The target is a phosphoesterase from Mycoplasmatota.

Target sequence: MTTFIILSDNHGDLQVISDILSSEKYDIAIHLGDYLCESSFMKKHFDFYVAGNNDFDFNAKESYELEIEGLRISLQHGHLIGSYEQLEDVNFMFNYANKYKIDILMFGHTHTPLLFTNKSVTLINPGSTSLPRFGSKSGYVLLTLNEKMIVNLERKTLVRR

Starting minibinder sequence: QTRRIVVELDGDVFVVNATPYRSEDDPDLLMAELIAHYPESGDPDEPGDGFLEEEVPLEDQSEAAIEAAARAAAEKLKKALDQ

In silico complex, binder last:
Amino acid sequence: MTTFIILSDNHGDLQVISDILSSEKYDIAIHLGDYLCESSFMKKHFDFYVAGNNDFDFNAKESYELEIEGLRISLQHGHLIGSYEQLEDVNFMFNYANKYKIDILMFGHTHTPLLFTNKSVTLINPGSTSLPRFGSKSGYVLLTLNEKMIVNLERKTLVRR
Amino acid sequence: QTRRIVVELDGDVFVVNATPYRSEDDPDLLMAELIAHYPESGDPDEPGDGFLEEEVPLEDQSEAAIEAAARAAAEKLKKALDQ
């Protein structure tokens, strides 16, 4: 059983990252990009992080392909997948994940949350911890996997700071 | 607060939990958190396998606007499940 905490798009707000990570129990910490800070901070706090379109961290990866609990997990910021409109389209993102045989696709970039699951594909966009768009709430995601199954998928929201 | 709305689409039953709220950044901007579920059994009281969660703008605070948003979320979930 593996619990992930999934954050994205803090845009240089390091305190919100520290506050979130200290308030939750998890096995793996993931950041989906646009962190806008030193790589040393990211390496200290996250097991996996990807560079977003505003990160100039030449040593960071733009994606990860993982296999955990028997599920194929892809981590991408999203800016290399499609436009904002395409990333907000659950059917487009489902077809993308299915085309690349991804079981769980984690992405950000839009600053708006989107969670979807069915029997074959799970899509996770936690939105922004700091700069939500279009009236959405700041937040992050907790995901628990066990033996090829999603045990829990929950978005947590933040009150405005 | 949270409204539980049962939506039937072409014989499939969906349950949408809709929570209206005002945007923290713009109190005139009305929003809803929508969590749509597909109970595979067709019984709206049983757990479902598929779901969609999103936050969308509302036209107003009426029951009709909230129900329309809930139906739209169920339609998105159904389209993705049918693929």
């Amino acid at each position: 059983m593996t619990t992930f905490i999934i954050l994205s798009d803090n845009h240089g707000d390091l305190q919100v990252i520290s506050d979130i990570l200290s308030s939750e129990k998890y096995d793996i910490a993931i950041h989906l990009g646009d962190y806008l800070c030193e790589s040393s901070f990211m390496k200290k706090h996250f097991d996996f992080y990807v560079a977003g379109n505003n990160d100039f961290d030449f040593n960071a990866k733009e994606s990860y392909e993982l296999e955990i609990e028997g599920l194929r997990i892809s981590l991408q910021h999203g800016h290399l997948i499609g436009s904002y409109e395409q990333l907000e389209d659950v059917n487009f993102m489902f077809n993308y994940a299915n085309k690349y045989k991804i079981d769980i696709l984690m992405f950000g970039h839009t600053h708006t949350p989107l969670l979807f699951t069915n029997k074959s594909v799970t899509l996770i966009n936690p939105g922004s911890t700091s700069l939500p768009r279009f009236g959405s709430k700041s937040g992050y995601v907790l995901l628990t996997l066990n033996e090829k199954m999603i045990v829990n998928l929950e978005r947590k929201t933040l009150v405005r700071r | 607060q949270t409204r539980r709305i049962v939506v039937e689409l072409d014989g499939d039953v969906f349950v949408v939990n809709a929570t209206p709220y005002r945007s923290e950044d713009d109190p005139d901007l009305l929003m809803a958190e929508l969590i749509a579920h597909y109970p595979e059994s067709g019984d709206p009281d049983e757990p479902g396998d598929g779901f969609l969660e999103e936050e969308v703008p509302l036209e107003d605070q009426s029951e009709a606007a909230i129900e329309a948003a809930a139906r739209a979320a169920a339609e998105k979930l159904k389209k993705a499940l049918d693929q």

All structures and outcomes described here are computed predictions that no measurement has verified.

True or false: p.Glu53Pro makes the starting design a weaker binder.

Prediction: True, far weaker. Binder Glu53 lies in a strand, packing against target Leu115 and sharing a backbone hydrogen bond with it. The variant cannot be placed reliably on the target, plausibly because proline lacks an amide hydrogen and distorts strands. The starting design remains the incumbent, the best so far.

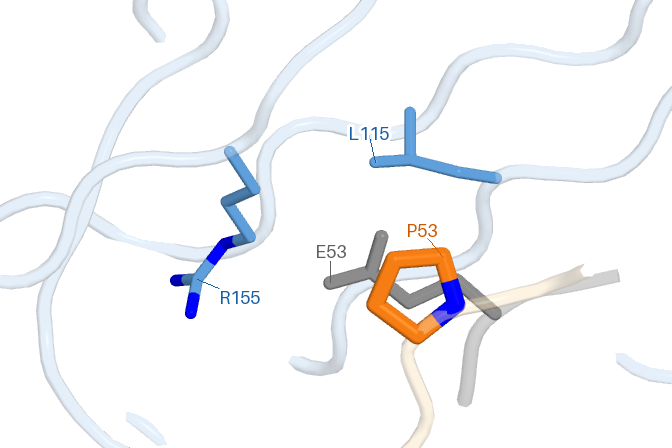
p.Glu53Pro near target Leu115 and Arg155, with the old side chain gray, the new one orange and target residues blue. Dashes in these pictures mark polar contacts in a single prediction; the description keeps to bonds found in a majority of the models.

Does p.Gly50Trp weaken binding?

Prediction: No, binding is essentially unchanged. Gly50, in a binder loop, only grazes target Thr117 and Asn118. Tryptophan rests against target Asn118 and Lys119, but these polar neighbors may offer its large ring little reward. The incumbent stays.

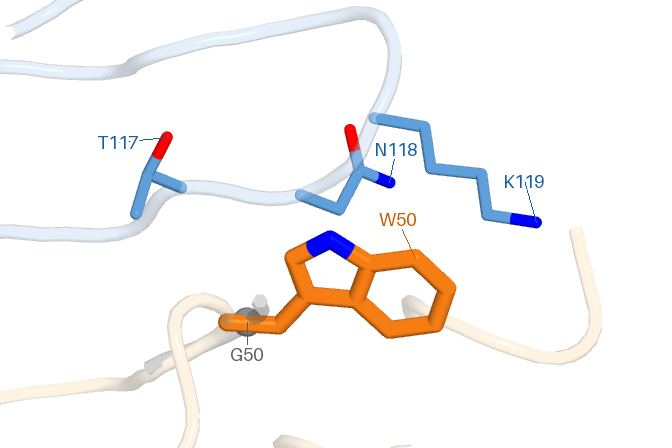
p.Gly50Trp beside target Thr117, Asn118 and Lys119.

Would swapping the incumbent for p.Leu29Phe/p.Glu53Asp improve binding?

Prediction: No, it is a large setback, and both mutations are dropped. The binder's loop residue Leu29 touches target Gly135, and its Glu53 pairs with target Leu115, whereas the variant has no dependable bound arrangement. This pair alone cannot show which mutation is responsible.

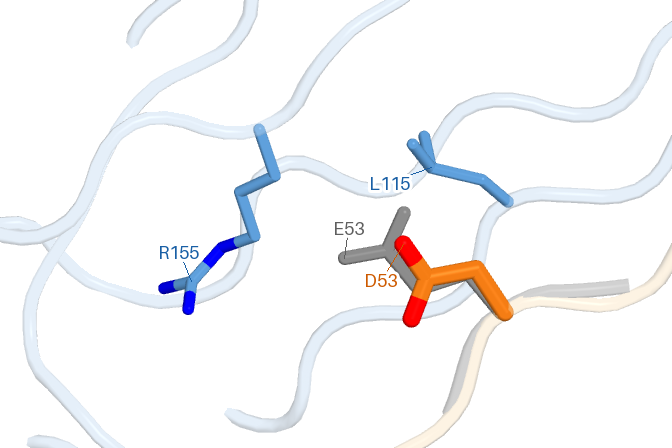
p.Glu53Asp near target Leu115 and Arg155.

Weaker or stronger: the binder with p.Leu29Phe alone?

Prediction: Neither. Phenylalanine keeps the contact with target Gly135 and also reaches Phe134, without evident benefit, so leucine stays. Suspicion for the preceding setback therefore falls on binder Asp53.

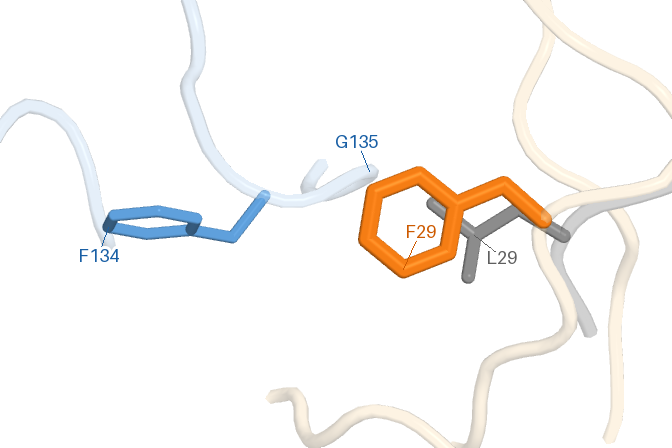
p.Leu29Phe beside target Phe134 and Gly135.

Should the p.Glu55Asp variant bind worse than the incumbent?

Prediction: Yes, worse. From the binder's pairing strand, Glu55 lies against target Pro113, Ser136 and Lys137, hydrogen-bonds to the Lys137 backbone and forms a salt bridge with Arg155. Aspartate merely brushes target Pro113 and Ser136. It has the same charge but is one carbon shorter, so reach appears to matter. Glutamate is retained.

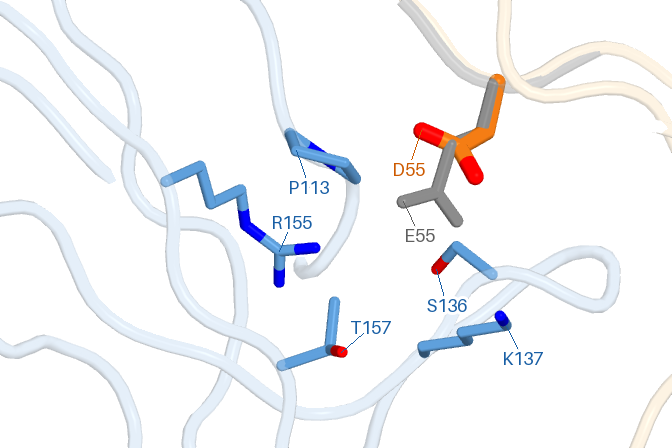
p.Glu55Asp among target Pro113, Ser136, Lys137 and Arg155.

True or false: p.Glu53Asp by itself weakens binding.

Prediction: True, greatly, and it is discarded. Aspartate preserves the backbone hydrogen bond and packing with target Leu115, although binder Glu24 stops packing against target Arg160. These contacts hardly explain so large a loss. Aspartate's poor fit to strand geometry is one possible cause.

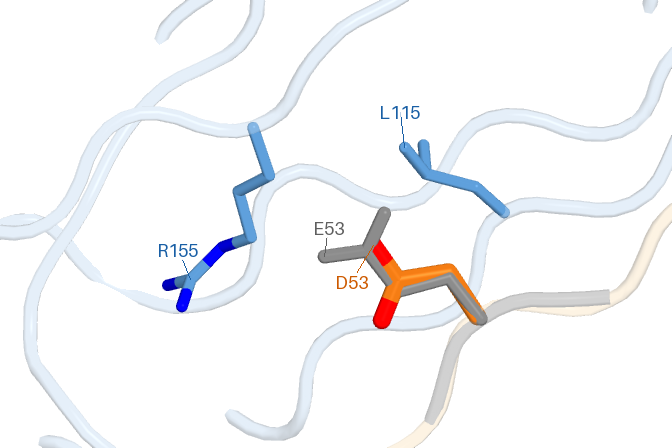
p.Glu53Asp with target Leu115 and Arg155.

Does p.Asp25Phe make this a weaker binder?

Prediction: No, binding barely shifts. This binder loop position trades a salt bridge with target Arg160 for packing against target Pro132. Aromatic rings sit well on proline, which may offset the lost charge pair. The incumbent keeps aspartate.

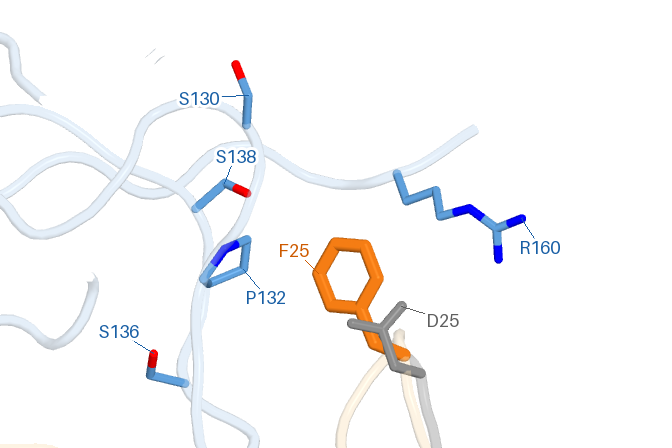
p.Asp25Phe near target Pro132, Ser136 and Arg160.

Would replacing the incumbent with p.Ala80Val be an improvement?

Prediction: Yes, and this variant becomes the incumbent. In the binder's helix, Ala80 touches target Phe116 and hydrogen-bonds through its backbone to target Asn91. Valine gives up that bond but nestles against target Val90, Asn91, Phe94 and Phe116. Its branched side chain probably fills this largely hydrophobic patch more completely.

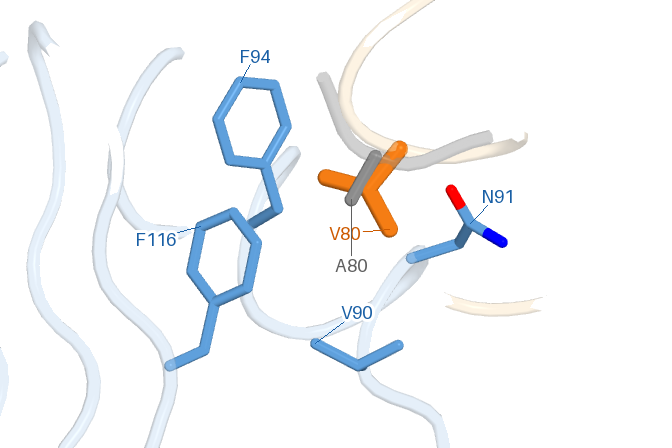
p.Ala80Val among target Val90, Asn91, Phe94 and Phe116.

Is the binder weaker or stronger with p.Asp49Gly?

Prediction: Neither. Binder loop residue Asp49 leans on target Lys119, while glycine only skims Thr117, Asn118 and Lys119. Binder Glu40 also loses its salt bridge to that lysine, and binder Leu81 gains contact with target Phe116. The changes may balance out, and aspartate stays.

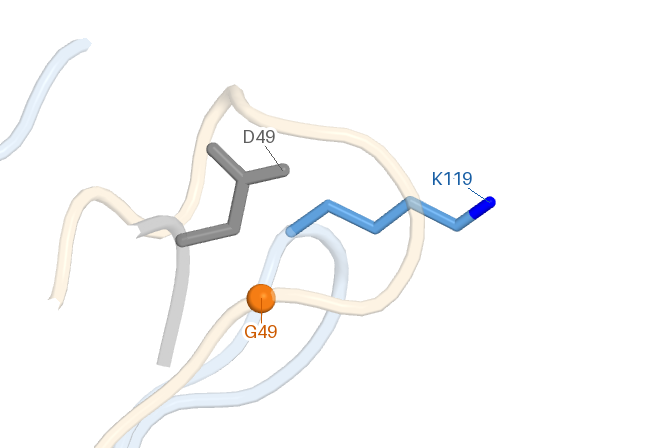
p.Asp49Gly beside target Lys119.

Should we expect p.Leu81Gly to bind worse than the incumbent?

Prediction: No, about the same. Leu81, on the binder's helix, rests against target Asn118, and glycine makes no lasting contact. This meeting of a hydrophobic side chain with a polar residue seems to contribute little. The incumbent is unchanged.

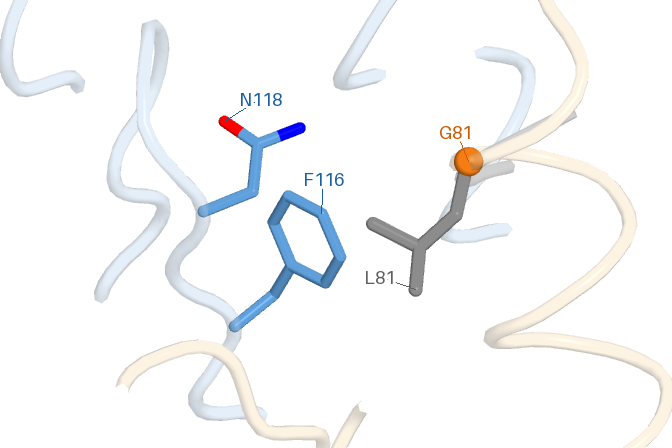
p.Leu81Gly near target Phe116 and Asn118.

True or false: p.Gly50Asn/p.Glu53Gln weakens binding.

Prediction: False, it strengthens binding, and both mutations join Val80 in the incumbent. Binder Asn50 settles against target Asn118, which glycine scarcely reached, while binder Gln53 keeps the backbone bond and packing with target Leu115. Binder Leu29 loses contact with target Gly135 in this model. The gain could come from the new loop contact, the removal of charge at position 53, or both.

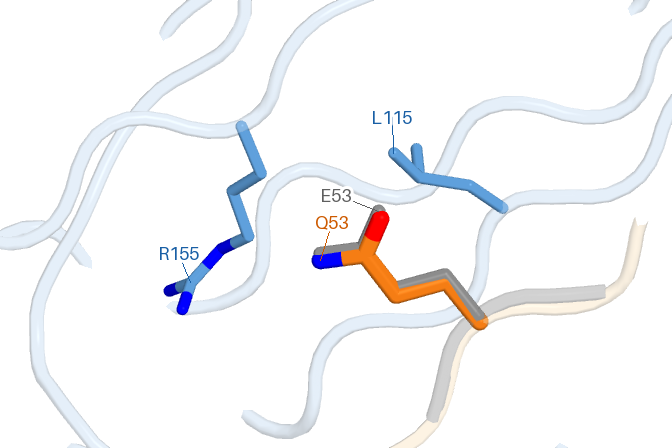
p.Glu53Gln near target Leu115 and Arg155.

Does p.Leu77Tyr make the incumbent a weaker binder?

Prediction: No, a stronger one, so tyrosine is carried forward. Both side chains meet target Phe116 from the binder's helix. Elsewhere, binder Glu40 gains packing against target Lys119, and binder Leu81 leaves target Asn118. An aromatic partner may suit Phe116 better, though the contacts do not settle the cause.

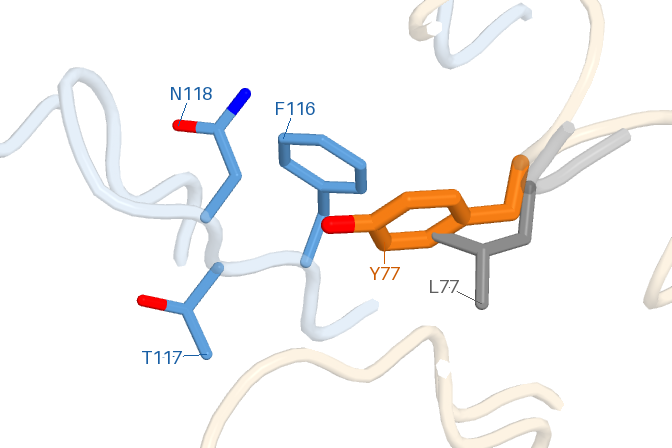
p.Leu77Tyr beside target Phe116, Thr117 and Asn118.

Would exchanging the incumbent for p.Glu24Asp improve binding?

Prediction: No, it is a sideways move. This binder loop residue still lies against target Arg160 but loses its backbone hydrogen bond to it, suggesting that the bond is dispensable. Glutamate stays.

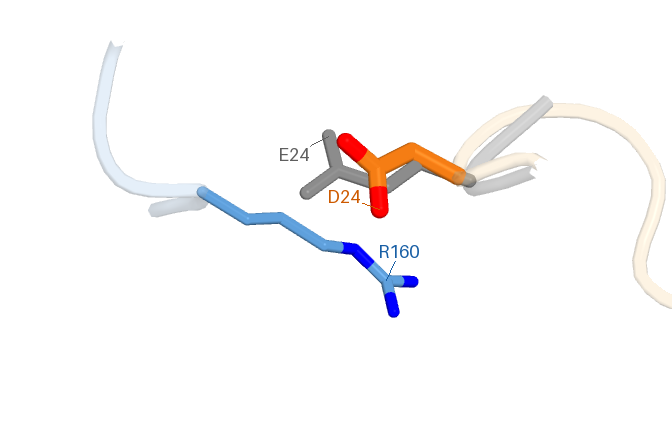
p.Glu24Asp beside target Arg160.

Weaker or stronger: the binder with p.Gln83Asn?

Prediction: Neither. At the binder's C-terminus, the shorter amide still hydrogen-bonds to target Asn91 and Asn95 but no longer rests on Phe94. That packing appears to add little. The incumbent keeps glutamine.

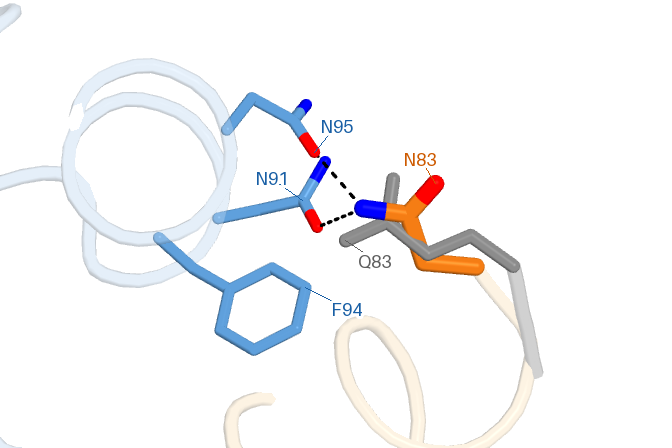
p.Gln83Asn near target Asn91, Phe94 and Asn95.

Is p.Asn50Ala/p.Val80Ala expected to bind worse than the incumbent?

Prediction: Yes, worse, and neither mutation is kept. Binder Ala50 loses touch with target Asn118. Binder Ala80 retains target Phe116 and makes a backbone hydrogen bond to Asn118, but no longer packs against Val90, Asn91 or Phe94. Binder Phe51 shifts its packing from target Leu115 and Thr117 to Phe116, binder Tyr77 reaches target Val90, and binder Glu40 stops packing against target Lys119. Losing valine plausibly contributes, given its earlier benefit, but the two mutations are not separated here.

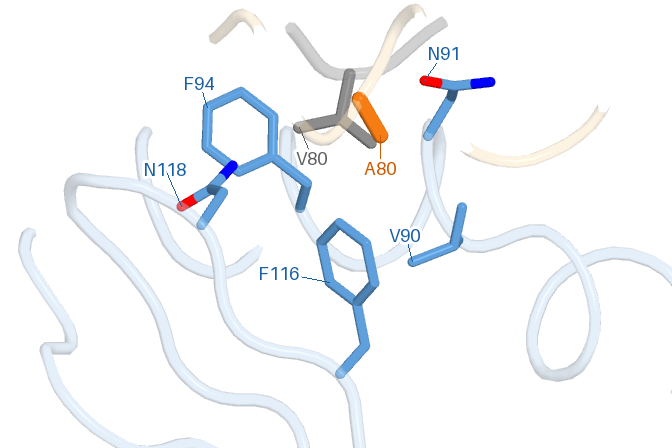
p.Val80Ala among target Val90, Asn91, Phe94, Phe116 and Asn118.

True or false: p.Gln53Leu weakens binding.

Prediction: False; binding hardly moves. Leucine maintains the backbone bond and packing with target Leu115, and binder Tyr77 gains a hydrogen bond to the backbone of target Thr117. Position 53 therefore seems not to need a polar tip. Glutamine stays.

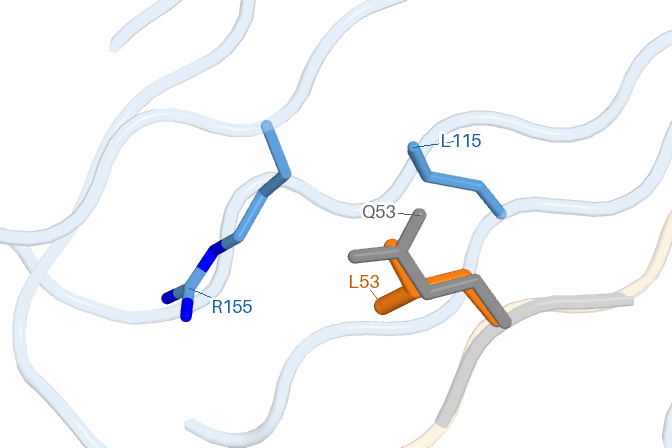
p.Gln53Leu near target Leu115 and Arg155.

Which design comes out best overall?

The design carrying p.Gly50Asn/p.Glu53Gln/p.Leu77Tyr/p.Ala80Val is predicted to bind far better than the starting design, with a confidently modelled interface.

Final sequence: QTRRIVVELDGDVFVVNATPYRSEDDPDLLMAELIAHYPESGDPDEPGDNFLQEEVPLEDQSEAAIEAAARAAAEKYKKVLDQ

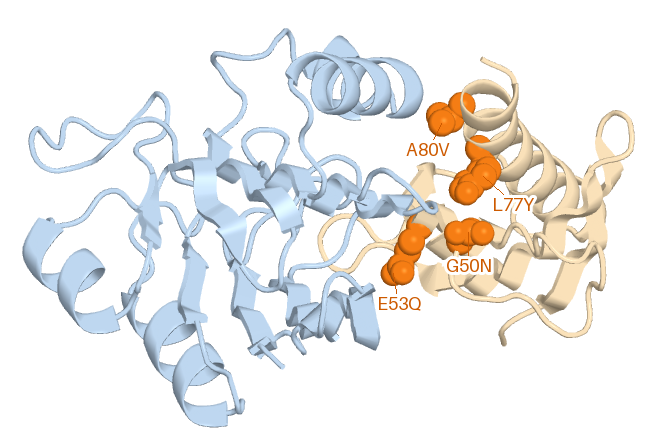
The final complex, with the target pale blue, the binder pale orange and side chains that differ from the start as orange spheres.

What does this target want from a binder?

The predictions favor a binder strand that pairs with the target's own, with Phe51 bonded backbone to backbone with target Thr117, and position 53 with target Leu115. Glutamine and leucine serve about equally at 53. Binder position 55 favors glutamate, long enough to reach target Arg155 and the Lys137 backbone.

On the binder's helix, they favor valine at 80 against target Val90, Phe94 and Phe116, and tyrosine at 77 against that same Phe116. Asparagine at binder position 50 may help, though its gain appears only together with Gln53. Binder Tyr21 and Met31 contact the target loop around Gly135, but their importance is untested.

Binder positions 24, 25, 29, 49, 81 and 83 tolerate the mutations tried, and adding aromatic bulk to the loops brings no predicted gain. The changes to avoid, on these predictions, are proline or aspartate at 53, shortening Glu55 to aspartate and shrinking Val80 back to alanine.